# Designing a minibinder for a RelE family toxin

The target is a type II toxin-antitoxin system RelE family toxin from Alphaproteobacteria.

Target sequence: MQTIEVVISPAAERDLRKLNPRALKAVAKAIDQLEQNLRPRGVEKIQGHPGFYRIRAGDFRVIYYPMTGDRIAVLVVADRKDAYRGVGNLDERLRSVG

Starting binder: MSELERRLLRVKRRAGGNAPTFAVAAERAGLSPEEAVEILEEVAEEHGSVEFDNFIELLIRRGVISSEDEFYDLLDDPNAPPSELLKILEAIEQ

Backbone model:
Amino acid sequence: MQTIEVVISPAAERDLRKLNPRALKAVAKAIDQLEQNLRPRGVEKIQGHPGFYRIRAGDFRVIYYPMTGDRIAVLVVADRKDAYRGVGNLDERLRSVG
Amino acid sequence: MSELERRLLRVKRRAGGNAPTFAVAAERAGLSPEEAVEILEEVAEEHGSVEFDNFIELLIRRGVISSEDEFYDLLDDPNAPPSELLKILEAIEQ
Repeated sequence: MQTIEVVISPAAERDLRKLNPRALKAVAKAIDQLEQNLRPRGVEKIQGHPGFYRIRAGDFRVIYYPMTGDRIAVLVVADRKDAYRGVGNLDERLRSVG
Repeated sequence: MSELERRLLRVKRRAGGNAPTFAVAAERAGLSPEEAVEILEEVAEEHGSVEFDNFIELLIRRGVISSEDEFYDLLDDPNAPPSELLKILEAIEQ
């Protein structure tokens, strides 16, 4: 079993800071699962955006991009509506991961 | 290139990176590929661009969906059949 390094984008860090404690716990658990498996059960590809994936964390969604070197970038943490509406900015968010 | 593909490419310029999402939602709502493109064209003509709010509003106005929540329920559907328009859009993105 591989250990995956999770890199949190600046935008996703801001997303995380806004979560109430219950939401943060659910999201943290989902991110922990990504550290164990790039494609956990229930993962979905983002249609029309190759390489980007979405997982569910309660009422929230976590969008991420697997990178080289056993790393992933977490790009969006948002409720369902905002996650879908944010798909158009994914490339910009990915570029901010340095 | 088919007429449908040409029309989809044209309207894609007004929907940008959200075009796949809108195409998938329209087809999952029961529209044929031709009907989905027609709706996209109508939104683009009415508003100049295809955005979430104006697209969802037209779908509701035409009785295709009953609410904004239904729009997102359709996108979340794990059992939905493949979208013909999405396949076209993905081929273009190469």

Every structure and binding outcome described here is computed rather than measured.

## Step 1: F52L, D69E, L86V, E90D

Under these changes, predicted affinity falls far below that of the starting design, which remains the reference. There, binder F52 rests against target Y84 and R85, and binder L86 against target Q47, while D69 and E90 only graze the toxin. Shrinking F52 may cost useful packing, but the variant cannot be placed reliably, and no single change can be blamed.

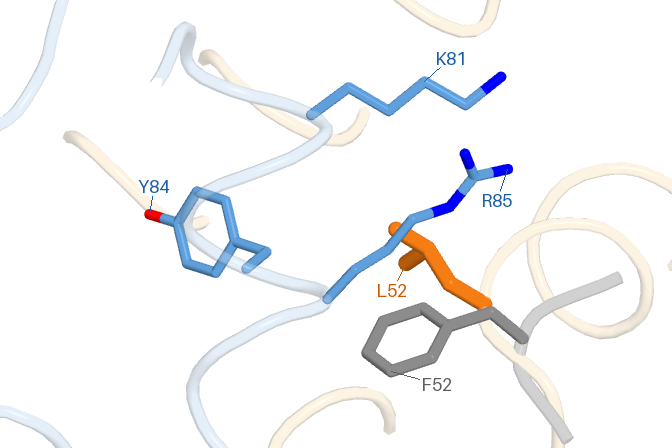
F52L near target K81, Y84 and R85, with the old side chain gray, the new one orange and target residues blue. Here and below, any dashes link polar atoms that lie close in one sampled model; the discussion ignores those that don't recur across predictions.

## Step 2: Y72H, D73A, L75M, L86P

In this variant, modelled binding is far weaker than in the reference, and its position is uncertain. On binder helix 5, Y72 originally lies against target R80, K81 and Y84 and hydrogen-bonds to R85. Binder D73 pairs with target R80, and binder L75 meets target Y84. Alanine removes a complementary charge, histidine offers a smaller ring, and proline may distort helix 6.

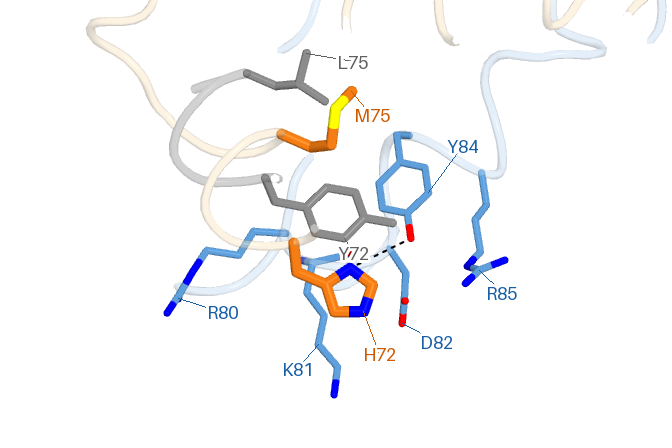
Y72H and L75M near target R80, K81, Y84 and R85.

## Step 3: V24L, L58A, P81E, P82G

The result here is a binder predicted to hold the target about as well as the reference, which stays. The longer L24 on helix 2 reaches target Q47 more fully, and binder D76 gains packing against target R80, without evident benefit. The other changed positions have no lasting target contact before or after.

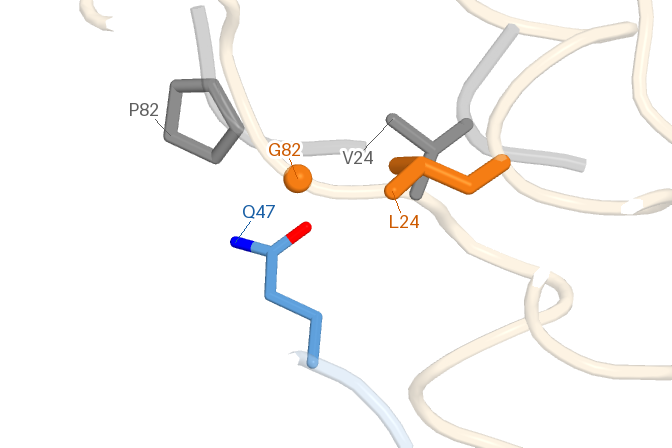
V24L and P82G, shown with target Q47.

## Step 4: P20A, D53N

With this pair, predicted affinity moves upward, and the variant becomes the reference. On binder helix 2, P20 lay against target G48, whereas alanine only brushes Q47 and G48. On helix 4, N53 replaces a salt bridge to target R85 with a hydrogen bond. These seemingly lighter contacts do not explain the gain.

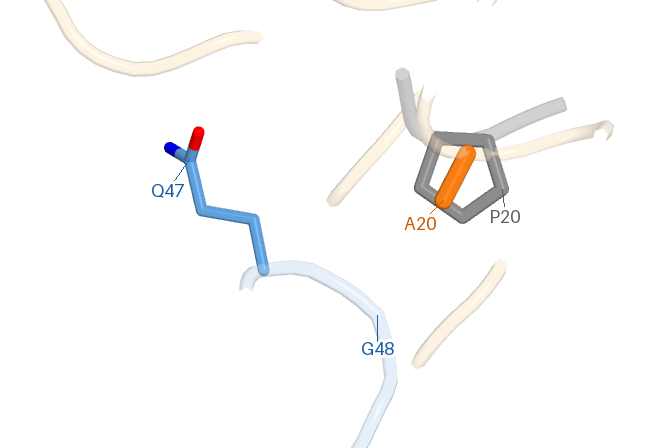
P20A beside target Q47 and G48.

## Step 5: P78Y, E84K

In this variant, computed binding is about as strong as in the reference, so neither change is kept. Y78, in a binder loop, newly leans on target E44, while binder position 84 still makes no steady contact. Binder E90 loses a hydrogen bond to the backbone of target G48, possibly offsetting the added packing.

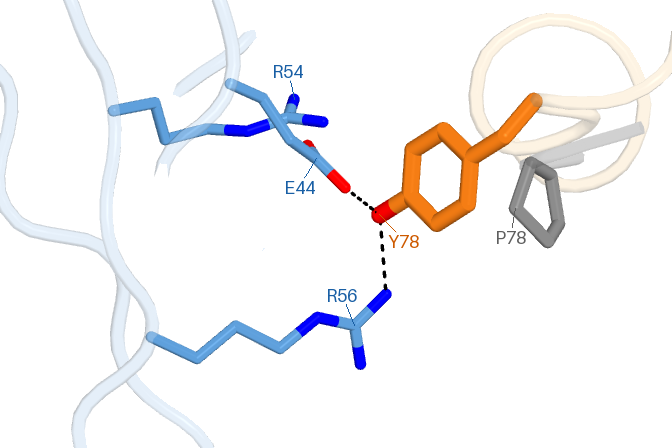
P78Y near target E44, R54 and R56.

## Step 6: E68K, L75Q

The prediction for this pair is much poorer binding, with no dependable arrangement of the complex. In the reference, binder E68 forms salt bridges with target K81 and R85, which a lysine would probably repel. Glutamine also puts a polar group where binder L75 covered the ring of target Y84. Either helix 5 change could be responsible.

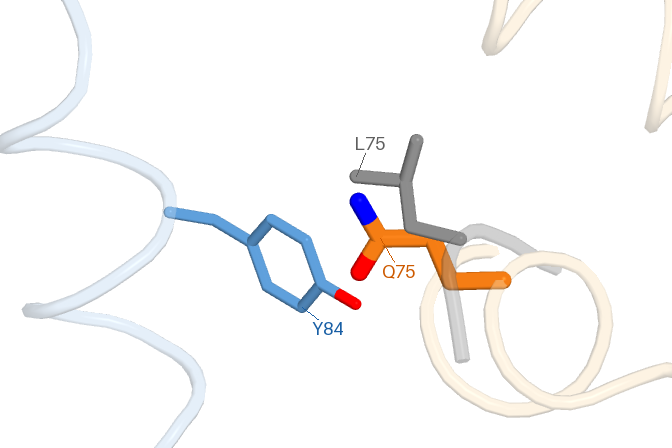
L75Q beside target Y84, with the variant laid onto the earlier design's pose.

## Step 7: N53Y, D76E

Under N53Y and D76E, expected affinity drops sharply. Binder Y53 trades a hydrogen bond to target R85 for packing. Binder E76 keeps the aspartate's salt bridges to target R61 and R80 and adds R56, but comes close to the like charge of target E44. Hydrogen bonds from binder L75 to target Y84 and binder E90 to target G48 disappear. Repulsion and these losses may outweigh the new contacts.

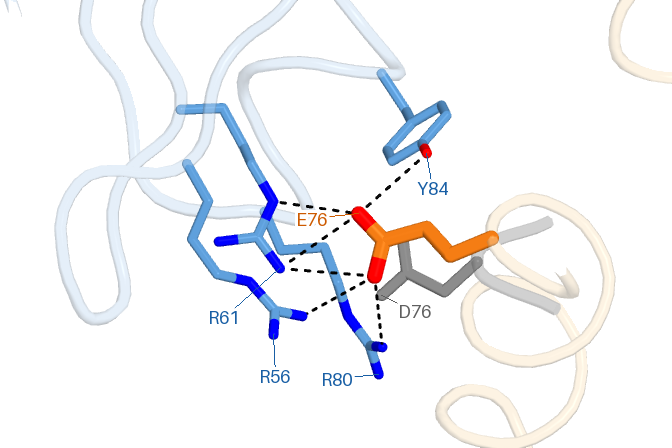
D76E among target R56, R61, R80 and Y84.

## Step 8: R28F, D76I

In this variant, the modelled association is much weaker than in the reference and has no clear geometry. Phenylalanine cannot reproduce the hydrogen bond from binder R28, on helix 2, to target Q47. Isoleucine lacks the carboxylate with which binder D76 engages target R61, R80 and Y84, a plausible source of the loss.

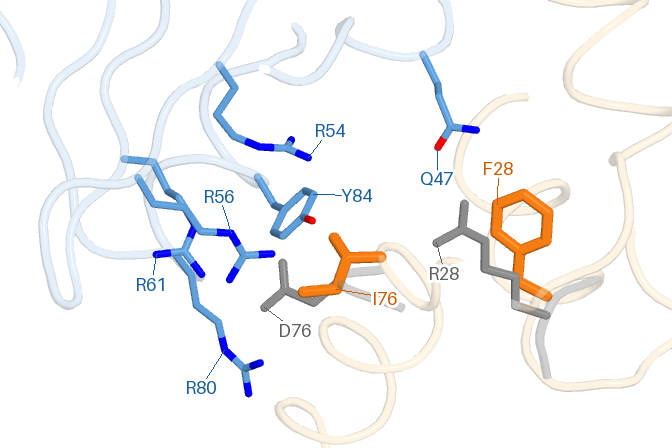
D76I and R28F, overlaid on the earlier pose, with target Q47, R56, R61, R80 and Y84.

## Step 9: E68A, Y72Q, L75Y, D76E

This combination is predicted to bind far worse, and no trustworthy complex emerges. All the changes fall on binder helix 5. They remove the acid facing target K81 and R85, take the aromatic ring from binder position 72, and enlarge side chains next to target Y84. Both charge pairing and fit probably suffer.

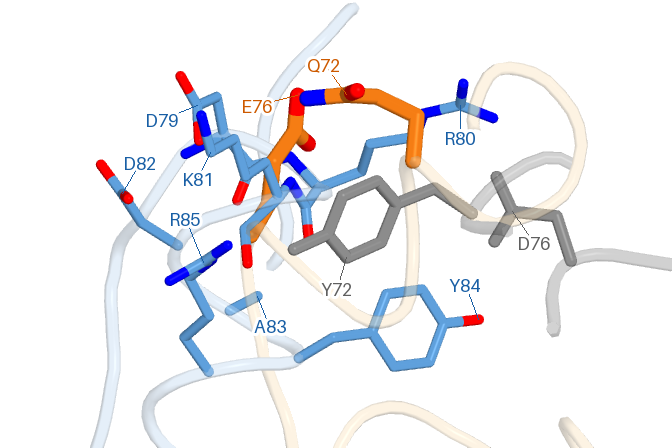
D76E and Y72Q, overlaid on the earlier pose, with target R80, K81, Y84 and R85.

## Step 10: V11A, L86V

With these changes, computed affinity rises, and both pass into the new reference. Binder position 11, on helix 1, has no steady target contact, and V86 on helix 6 retains leucine's packing against target Q47. Binder V24 now also rests on Q47, and backbone hydrogen bonds form from binder S83 to target Q47 and binder D76 to target R56.

The smaller side chains may let the binder settle closer, although neither earns the credit alone. L86V also appeared in step 1, a reminder that a losing combination need not condemn each member.

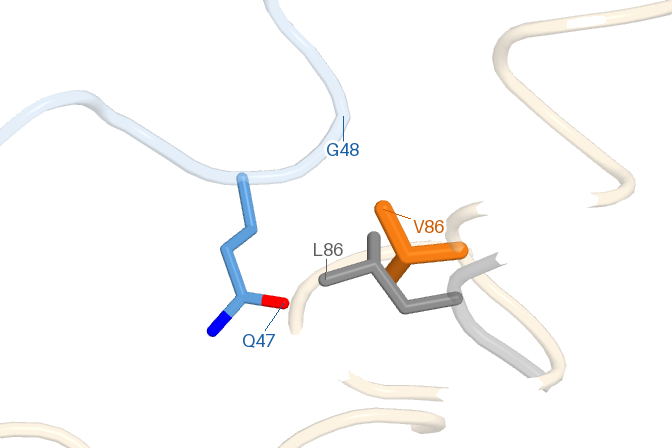
L86V beside target Q47 and G48.

## Step 11: A15S, A19F, V24S, A80G

In this variant, predicted binding is stronger than in the reference, and all four changes are carried forward. Binder S24 gives up valine's packing on target Q47, and binder E90 no longer rests on target G48. Binder positions 15, 19 and 80 make no persistent target contact in either design. The contacts leave this improvement unexplained.

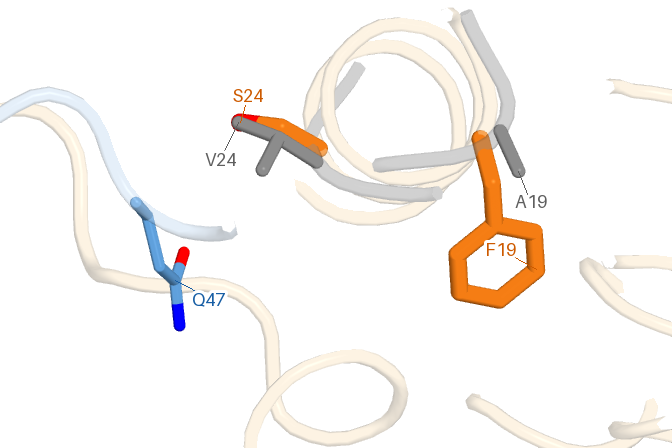
V24S and A19F, shown with target Q47.

## Step 12: E68Q, D76S

Here the expected result is far poorer binding, without a reliable placement. Both changes neutralize binder helix 5 acids: E68 paired with target K81 and R85, and D76 with target R56, R61 and R80. Glutamine and serine can form hydrogen bonds, but polarity alone appears insufficient for this positively charged surface.

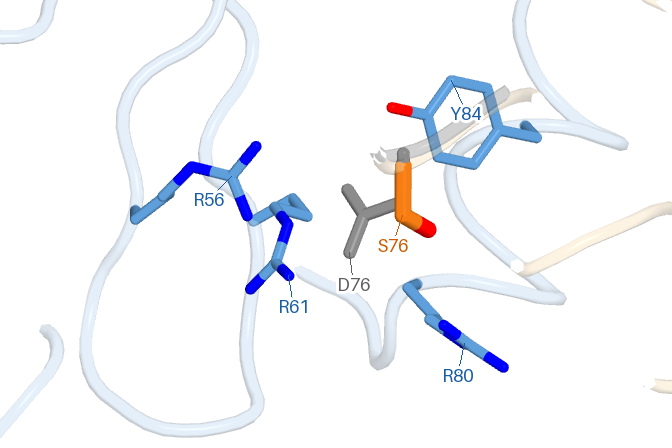
D76S, overlaid on the earlier pose, with target R56, R61, R80 and Y84.

## Step 13: I56A, E68A

Under these alanine changes, modelled affinity falls steeply and the complex becomes uncertain. Binder I56, on helix 4, only skims target R85, so losing the salt bridges from binder E68 to target K81 and R85 is the more direct explanation. Shortening I56 could, however, also loosen the binder's own fold.

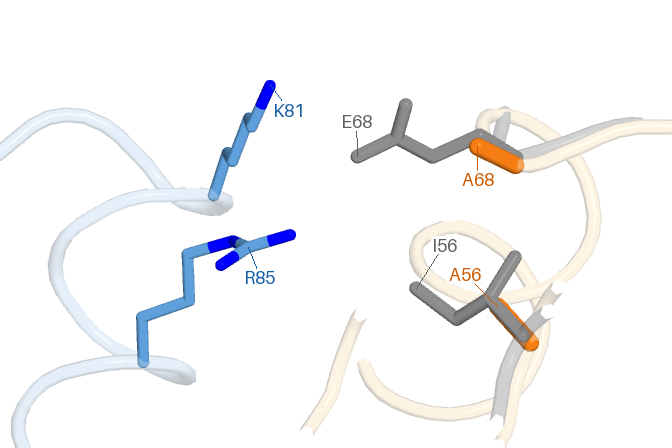
E68A and I56A, overlaid on the earlier pose, with target K81 and R85.

## Step 14: N18D, A36V, D73G, D76S

In this variant, computed binding is far weaker than in the reference, with no settled orientation. Binder N18 had hydrogen-bonded to the backbone of target G88, while binder A36 had no stable contact. Replacing binder D73 and D76 removes acids that pair with target R80 and its neighbouring arginines, and glycine may also destabilize helix 5.

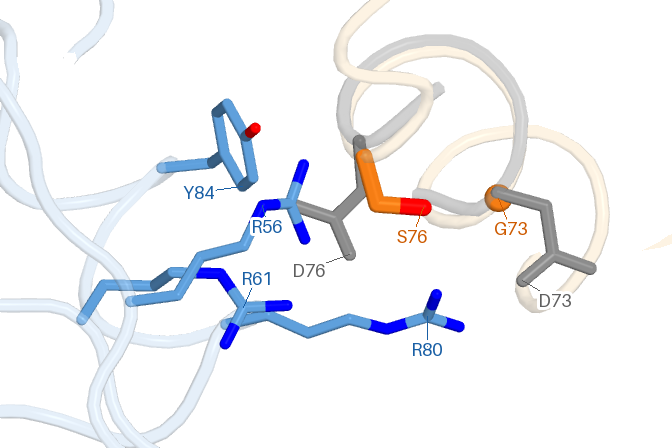
D76S and D73G, overlaid on the earlier pose, with target R56, R61, R80 and Y84.

## Step 15: Y72F, P78K

This pair is predicted to bind the target worse. Binder F72 still lies against target K81 and Y84 and gains a backbone hydrogen bond to R80, but without the hydroxyl it merely packs against R85. Binder K78 brings positive charge close to target R56. Salt bridges from binder E68 to target K81 and binder D76 to target R80 vanish, although binder D69 picks up K81. The missing hydroxyl, the repulsion or both may account for the decline.

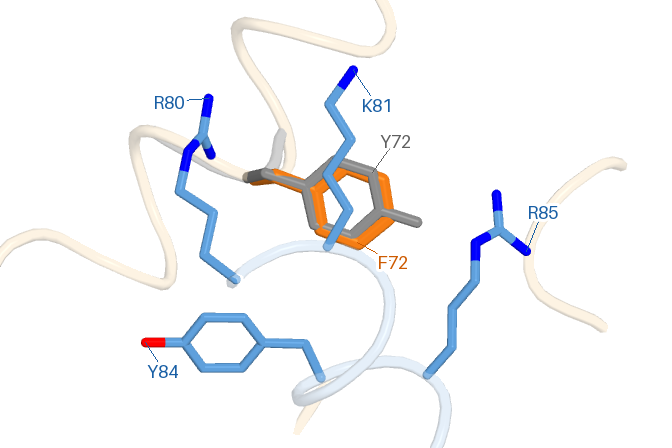
Y72F among target R80, K81, Y84 and R85.

## Step 16: F52W, D73N, D76L, K87R

Under these changes, expected affinity moves far downward, and the binder cannot be positioned with confidence. Binder positions 73 and 76 again lose the charges that complement the target's arginines. Tryptophan may crowd target Y84 and R85, where binder F52 fitted, while binder K87 had only glancing contact with target Q47.

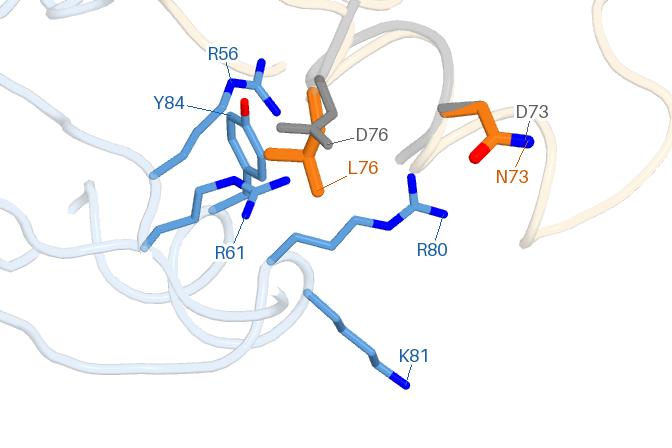
D76L and D73N, overlaid on the earlier pose, with target R56, R61, R80, K81 and Y84.

## The resulting design and what the target wants

The best design is the step 11 variant, carrying V11A, A15S, A19F, P20A, V24S, D53N, A80G and L86V. It is predicted to bind far better than the start, with a confidently modelled interface.

Final binder: MSELERRLLRAKRRSGGNFATFASAAERAGLSPEEAVEILEEVAEEHGSVEFNNFIELLIRRGVISSEDEFYDLLDDPNGPPSELVKILEAIEQ

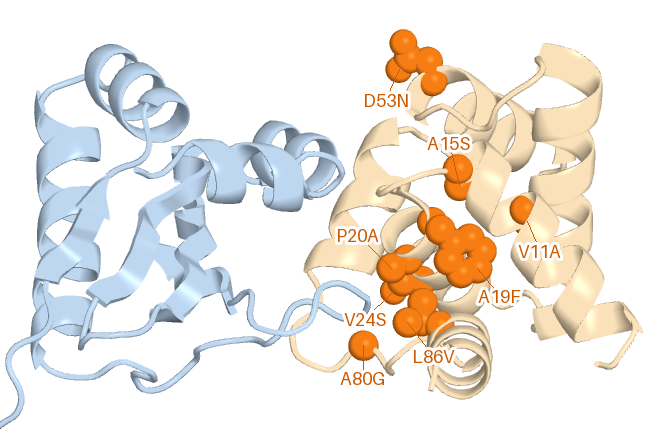
The final complex, with the target pale blue, the binder pale orange and side chains that differ from the start as orange spheres.

The predictions favor an acidic face on binder helix 5: E68 for target K81 and R85, D73 for target R80, and D76 for target R56, R61, R80 and Y84. They also favor aromatic or hydrophobic binder residues F52, Y72 and L75 around target Y84, with binder Y72 and the neutral N53 hydrogen-bonding to target R85.

Around this core, a compact binder V86 suits target Q47, while binder G17, N18 and S83 make hydrogen bonds involving backbone atoms with target H49, G88 and Q47, respectively. Every predicted gain leaves helix 5 intact.

The predictions argue against neutralizing or reversing the helix 5 acids, lengthening D76, replacing the residues that surround target Y84, or placing positive charge beside target R56. Because these changes always come in combinations, the cost of each alone remains an inference.